The target is a STAS domain-containing protein from Anaeromyxobacter.

Target sequence: MMDVTRGARGELVIRIAGTFDGMAASRLAGWLGEISSDDELVVDFSQVRDCHDLGLAAVACDLAQRGPHLQLRGLTRHQQRMLRYFGLDLEPGELQGEEEALG

Starting minibinder: MSEEFAEGLRRSIRSALESGFDPEVLDRQLEKIARVIARRAPEDAEEFRRLREEYLALRRRFAQ

Here is the predicted structure of the unmutated complex.
Amino acid sequence: MMDVTRGARGELVIRIAGTFDGMAASRLAGWLGEISSDDELVVDFSQVRDCHDLGLAAVACDLAQRGPHLQLRGLTRHQQRMLRYFGLDLEPGELQGEEEALG
Amino acid sequence: MSEEFAEGLRRSIRSALESGFDPEVLDRQLEKIARVIARRAPEDAEEFRRLREEYLALRRRFAQ
Repeated sequence: MMDVTRGARGELVIRIAGTFDGMAASRLAGWLGEISSDDELVVDFSQVRDCHDLGLAAVACDLAQRGPHLQLRGLTRHQQRMLRYFGLDLEPGELQGEEEALG
Repeated sequence: MSEEFAEGLRRSIRSALESGFDPEVLDRQLEKIARVIARRAPEDAEEFRRLREEYLALRRRFAQ
């Protein structure tokens, strides 16, 4: 499930919930292609309960193409390492609440 | 490629096949991943190629 809103600063915020699998990744990639590259975009995974590595890896290429106007939130440490492996330049401070911080 | 990452990919590939995910989409997704690995981490390319062979074998079993 994906929900799109405008944030307080006018940014587009895509909130993802539930299962993020290959089908969800394909849908996200489609939406990324329709959103202007000039818009500030936040993709928030904090409500994802089951994230399939295949889906995230597959969309990583599309996410990397957004460049500096993209922020990712709610990723676990494993997911962050995977995205960096695929070339995403993740800001350290943007993920301060990513995993439960219990670990 | 870390063992954690490789195992995660194998697990999610099996899940996709079990749920009937479109194999053409899967093939494209794996090809995209392979191209990135070849460019960014060529030392992992052989390991990923073997993972793709495992996928093909598993896909054949699910097709039967």

All structures and binding effects described here are predicted by a model, not measured in a laboratory.

## Trial 1: D44F

Binder Asp44, in helix 3, hydrogen-bonds to target Tyr85. What does an aromatic ring do here?

Prediction: D44F underperforms the starting sequence in silico. Phe44 finds no stable partner, and although binder Phe5 gains contact with target Ala57, the lost hydrogen bond probably matters more.

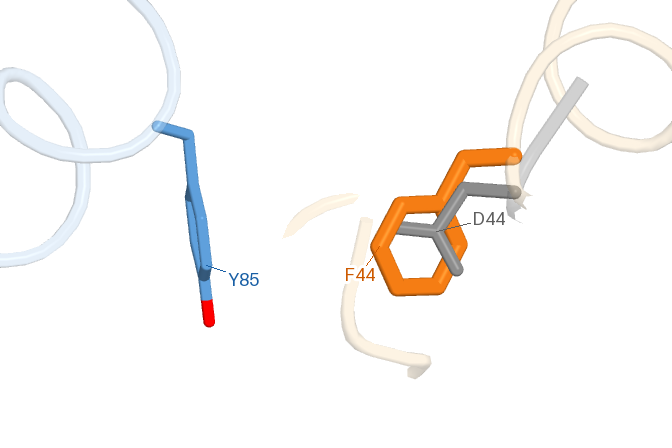
D44F beside target Tyr85, with the old side chain gray, the new one orange and target residues blue. Each close-up shows one of several predicted models, with close polar atoms joined by dashes; only those that persist from model to model count as bonds in the text.

## Trial 2: S12V

In helix 1, binder Ser12 rests against target Leu54 and hydrogen-bonds to its backbone. Can valine stand in?

Prediction: S12V is expected to hurt badly, and the model cannot place the binder reliably. Valine lacks the hydroxyl, and its branched shape may crowd the target backbone.

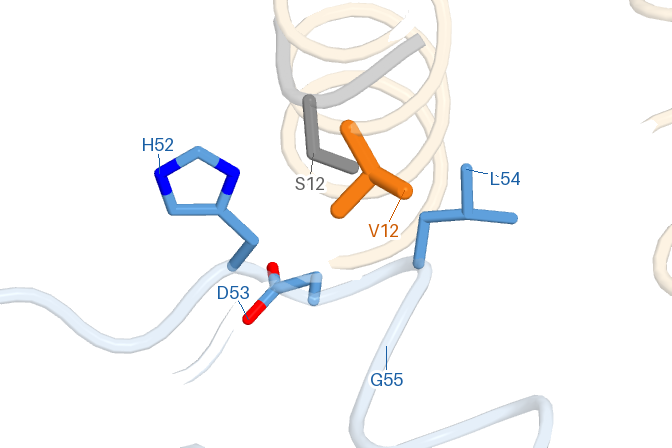
S12V overlaid on the parent pose, near target His52, Asp53 and Leu54.

## Trial 3: R40E

Binder Arg40, in helix 2, hydrogen-bonds to the target's Tyr85 backbone and lies against its Phe86 and Gly87. What if the charge is reversed?

Prediction: R40E performs about like the parent sequence and is not kept. Glu40 loses the bond but retains the packing, while binder Ile37 and Asp44 settle against target Phe86 and Tyr85, respectively, perhaps compensating.

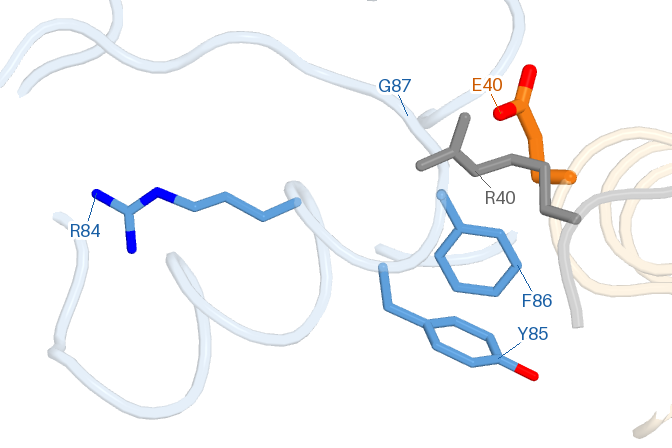
R40E beside target Tyr85, Phe86 and Gly87.

## Trial 4: S12T/V36M/R40M

Binder Ser12 and Arg40 bond to the target backbone, while Val36 in helix 2 touches target Cys61 and Phe86. How do a threonine and two methionines fare?

Prediction: The trio greatly underperforms in silico, leaving no dependable binding geometry. Threonine branches as valine does, so crowding at position 12 is plausible, but no substitution is isolated.

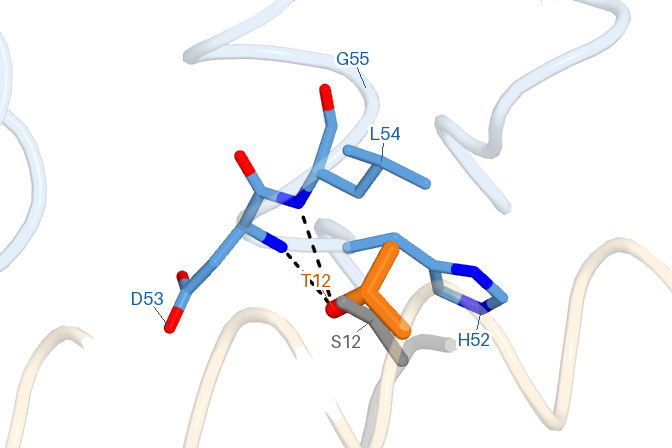
S12T near target His52, Asp53 and Leu54.

## Trial 5: F5V/F21I/D44Y

Binder Phe5, in helix 1, contacts target Met82, Tyr85 and Phe86, and the binder's loop residue Phe21 covers target Gly22 and Met23. What if both shrink while Asp44, the partner of target Tyr85, becomes tyrosine?

Prediction: This is expected to hurt severely, and the binder's placement becomes uncertain. Reduced hydrophobic packing and the loss of Asp44 could each contribute.

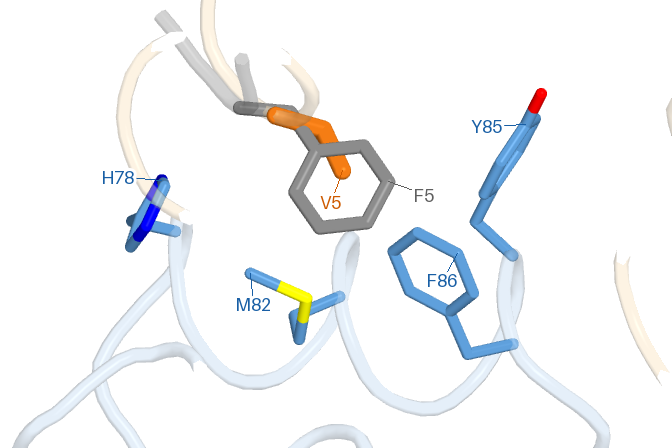
F5V near target Met82, Tyr85 and Phe86.

## Trial 6: S15R/K32R/I37V

Binder Lys32 forms a salt bridge with target Asp62 and bonds to the target's Ala58 backbone. Binder Ser15 grazes target His52, and Ile37 grazes target Tyr85 and Phe86. Do two arginines and a valine change things?

Prediction: Little changes in silico, and the parent sequence stays. Arg15 pairs with target Asp50 and hydrogen-bonds to His52, Arg32 keeps only the salt bridge, and Val37 just brushes target Tyr85. Gains and losses may cancel.

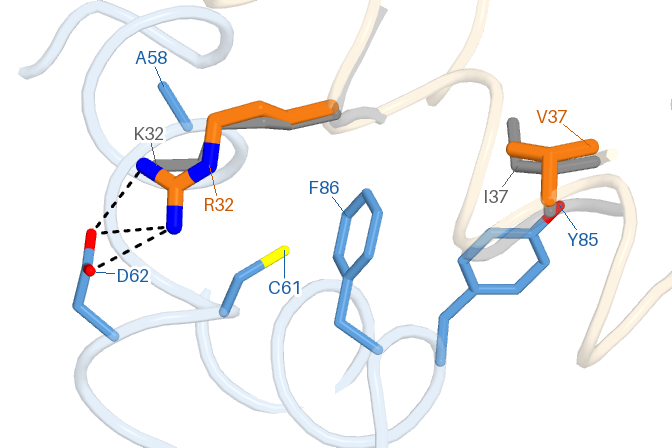
K32R/I37V with target Ala58, Asp62, Tyr85 and Phe86.

## Trial 7: Q29Y/K32L

In helix 2, binder Gln29 bonds to the target's Gly22 backbone and touches its Ala58, while binder Lys32 pairs with target Asp62. Do more hydrophobic residues suit this stretch?

Prediction: The pair underperforms by a wide margin in silico, with no trustworthy pose. Tyrosine may be too bulky so near the target backbone, though its effect cannot be separated from leucine's.

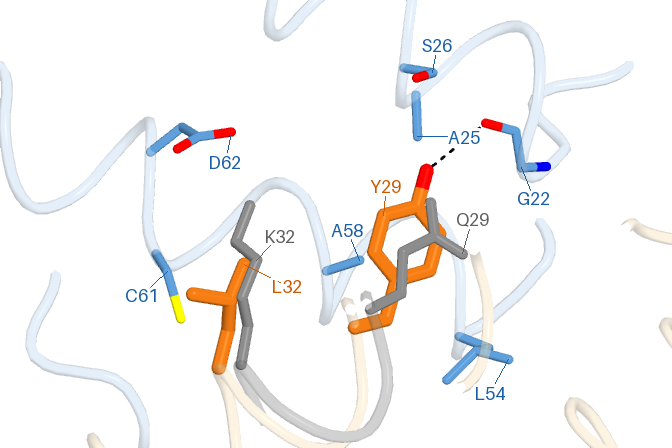
Q29Y/K32L with target Gly22, Ala58 and Asp62.

## Trial 8: I37L

Binder Ile37, in helix 2, only skims target Tyr85 and Phe86. Does moving its branch point matter?

Prediction: I37L is expected to make little difference and is set aside. Leucine sits more fully against both rings, so extra contact alone seems insufficient here.

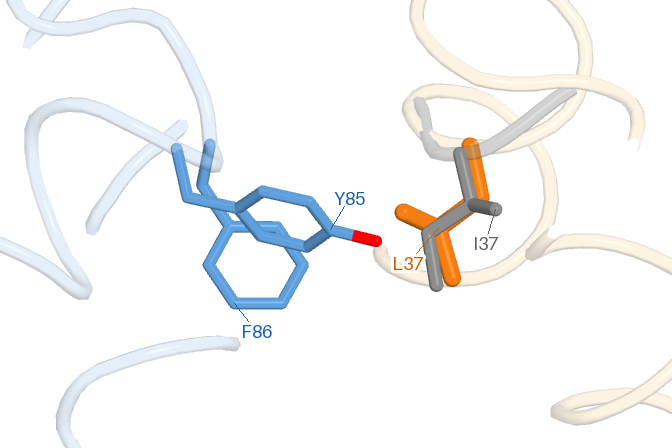
I37L beside target Tyr85 and Phe86.

## Trial 9: F21Y/Q29F/R40D

Binder Phe21 and Gln29 both meet target Gly22, and binder Arg40 bonds to the target's Tyr85 backbone. What happens with tyrosine, phenylalanine and aspartate in their places?

Prediction: The set is expected to hurt greatly, and no convincing complex emerges. An aromatic at position 29 is again a suspect, although the other substitutions may share the blame.

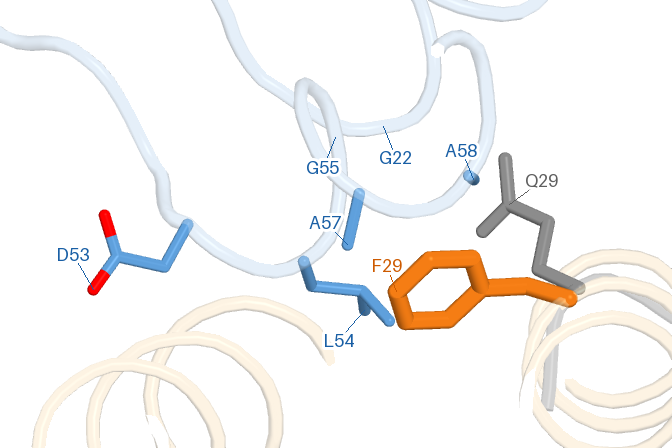
Q29F overlaid on the parent pose, near target Gly22, Leu54 and Ala58.

## Trial 10: K32R/D44Q

Binder Lys32 engages target Asp62, and binder Asp44 engages target Tyr85. What comes of swapping both for other polar residues?

Prediction: The variant underperforms sharply in silico and cannot be positioned with confidence. K32R is tolerated alongside other substitutions in trial 6, which points tentatively to the longer, uncharged Gln44.

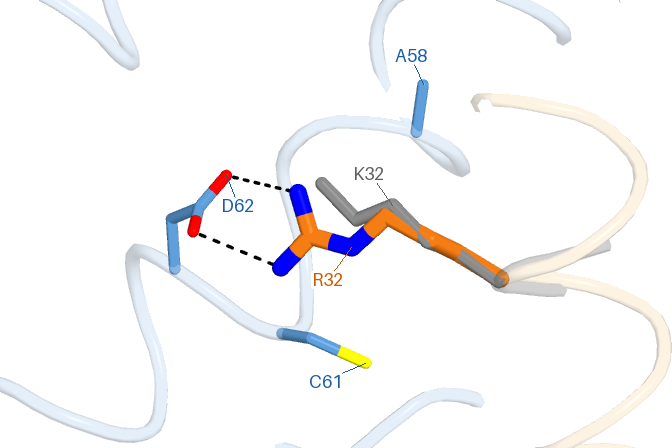
K32R near target Ala58, Cys61 and Asp62.

## Trial 11: V25E

Binder Val25, in helix 2, has no consistent contact with the target. What does glutamate do there?

Prediction: V25E outperforms in silico and becomes the parent sequence. Glu25 and binder Gln29 both form hydrogen bonds to target Ser26, and binder Arg40 adds one to the target's Arg84 backbone. The longer, polar side chain probably reaches a hydroxyl that valine cannot use.

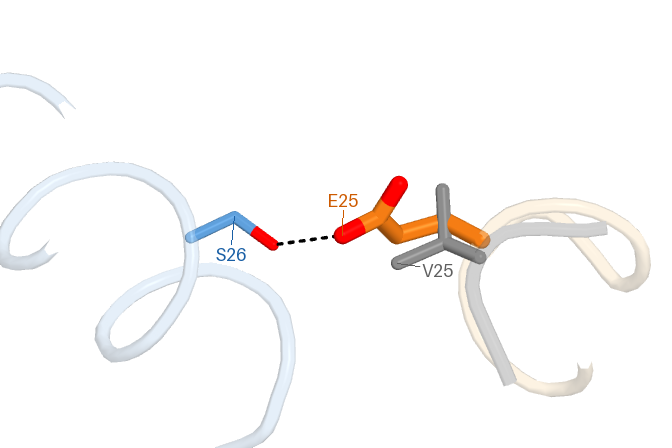
V25E beside target Ser26.

## Trial 12: I33M/V36F/D44I

Binder Ile33 sits on target Ala57, Ala58 and Phe86, Val36 on target Cys61 and Phe86, and Asp44 bonds to target Tyr85. How do methionine, phenylalanine and isoleucine compare?

Prediction: They are expected to hurt substantially. Met33 keeps the same partners, Phe36 trades target Phe86 for Ala64, and Ile44 touches target Tyr85 without a hydrogen bond. Binder Leu9 and Ser12 lose packing with target Asp53 and His52, respectively, suggesting that added bulk shifts the binder.

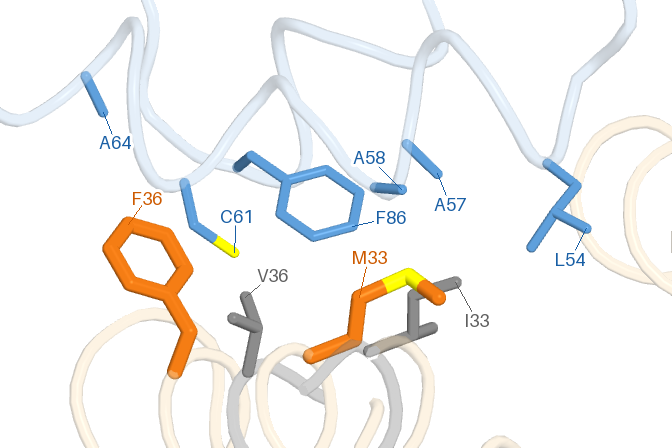
I33M/V36F with target Ala57, Cys61, Ala64 and Phe86.

## Trial 13: F5M/S15A

Binder Phe5 lies against target Met82, Tyr85 and Phe86, while Ser15 brushes target His52. What do methionine and alanine bring to helix 1?

Prediction: Together they are expected to help, and both join the parent sequence. Met5 keeps target Met82 and Tyr85, and Ala15 still brushes target His52. Binder Met1, Gln29 and Ile37 gain packing with target Tyr85, Gly22 and Phe86, respectively. Methionine's flexibility or alanine's preference for helices could be responsible.

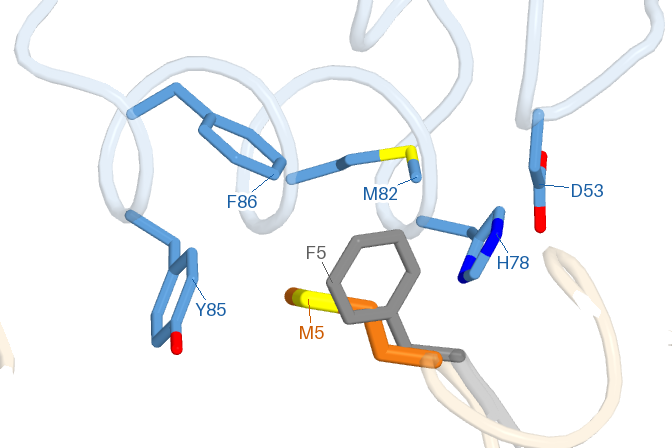
F5M near target Met82, Tyr85 and Phe86.

## Trial 14: F21M/K32G/A41S

Binder Phe21 covers target Gly22 and Met23, Lys32 pairs with target Asp62, and the binder's loop residue Ala41 touches target Tyr85. What follows from methionine, glycine and serine?

Prediction: The variant roughly matches the parent sequence in silico and is not adopted. Met21 preserves the packing, while Gly32 and Ser41 lose steady contact and several contacts shift elsewhere. The salt bridge appears dispensable in this setting.

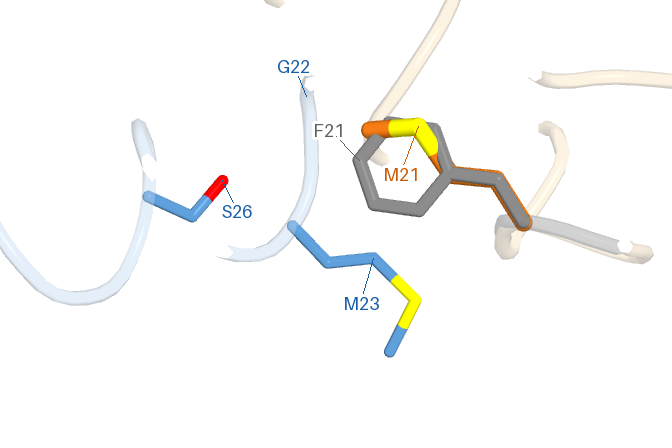
F21M beside target Gly22, Met23 and Ser26.

## Trial 15: A15L/E25K/I33L

Binder Ala15 grazes target His52, Glu25 bonds to target Ser26, and Ile33 contacts target Ala57, Ala58 and Phe86. How do two leucines and a lysine fare?

Prediction: They underperform heavily in silico. Leu15 rests on target His52, but Leu33 loses target Ala58, neither Lys25 nor binder Gln29 bonds to target Ser26, and binder Ile13 leaves target Leu54. Lost hydrogen bonds and looser packing may both contribute.

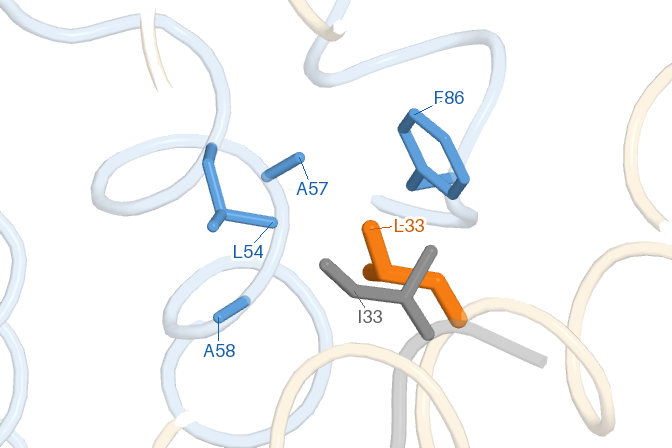
I33L with target Leu54, Ala57, Ala58 and Phe86.

## Trial 16: L51I/L56E/F62L

Binder Leu51, Leu56 and Phe62, all in helix 3, make no lasting contact with the target. Does changing them matter?

Prediction: The combination outperforms the parent sequence in silico and is kept. The new residues also stay off the target, and binder Met1 loses contact with target Tyr85, so the contacts do not explain the gain.

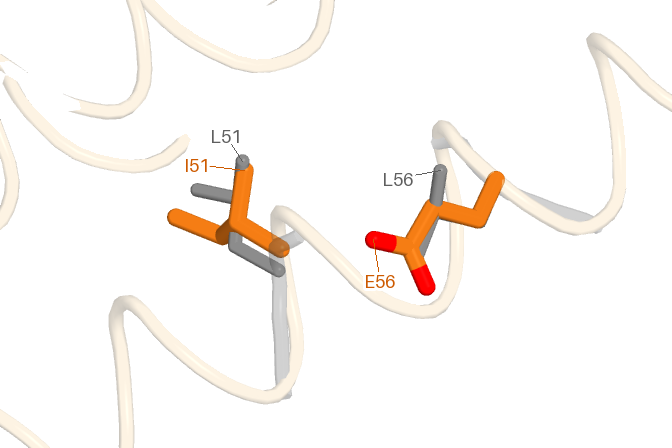
L51I/L56E, with no target residue near enough to draw.

## What this target wants

The best design combines F5M/S15A/V25E/L51I/L56E/F62L. It far outperforms the start in silico, with a confidently predicted interface.

Final sequence: MSEEMAEGLRRSIRAALESGFDPEELDRQLEKIARVIARRAPEDAEEFRRIREEYEALRRRLAQ

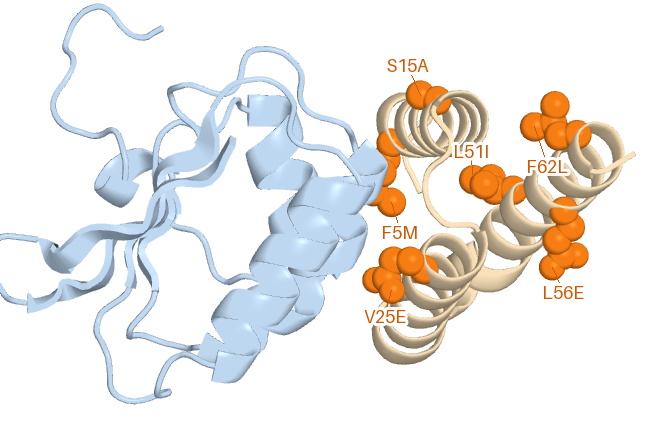
The final complex, with the target pale blue, the binder pale orange and substituted side chains as orange spheres.

The predictions favor moderately sized hydrophobic side chains at the center: binder Met5 against target Met82 and Tyr85, Ile13 and Leu26 against target Leu54, and Ile33, Val36 and Ile37 around target Phe86. At binder position 21, phenylalanine or methionine can cover target Gly22 and Met23.

Around that center, they favor well-placed polar groups: a small Ser12 at the target's Leu54 backbone, Gln29 at its Gly22 backbone, and acidic Glu25 and Asp44 at the hydroxyls of its Ser26 and Tyr85. Positive charge at binder positions 32 and 40 looks less important.

On the binder, the predictions argue against valine at position 12 and phenylalanine at 44. Less directly, since the evidence comes from combined substitutions, they also disfavor threonine at 12, lysine at 25, aromatics at 29 or 36, and the other replacements tried for Asp44.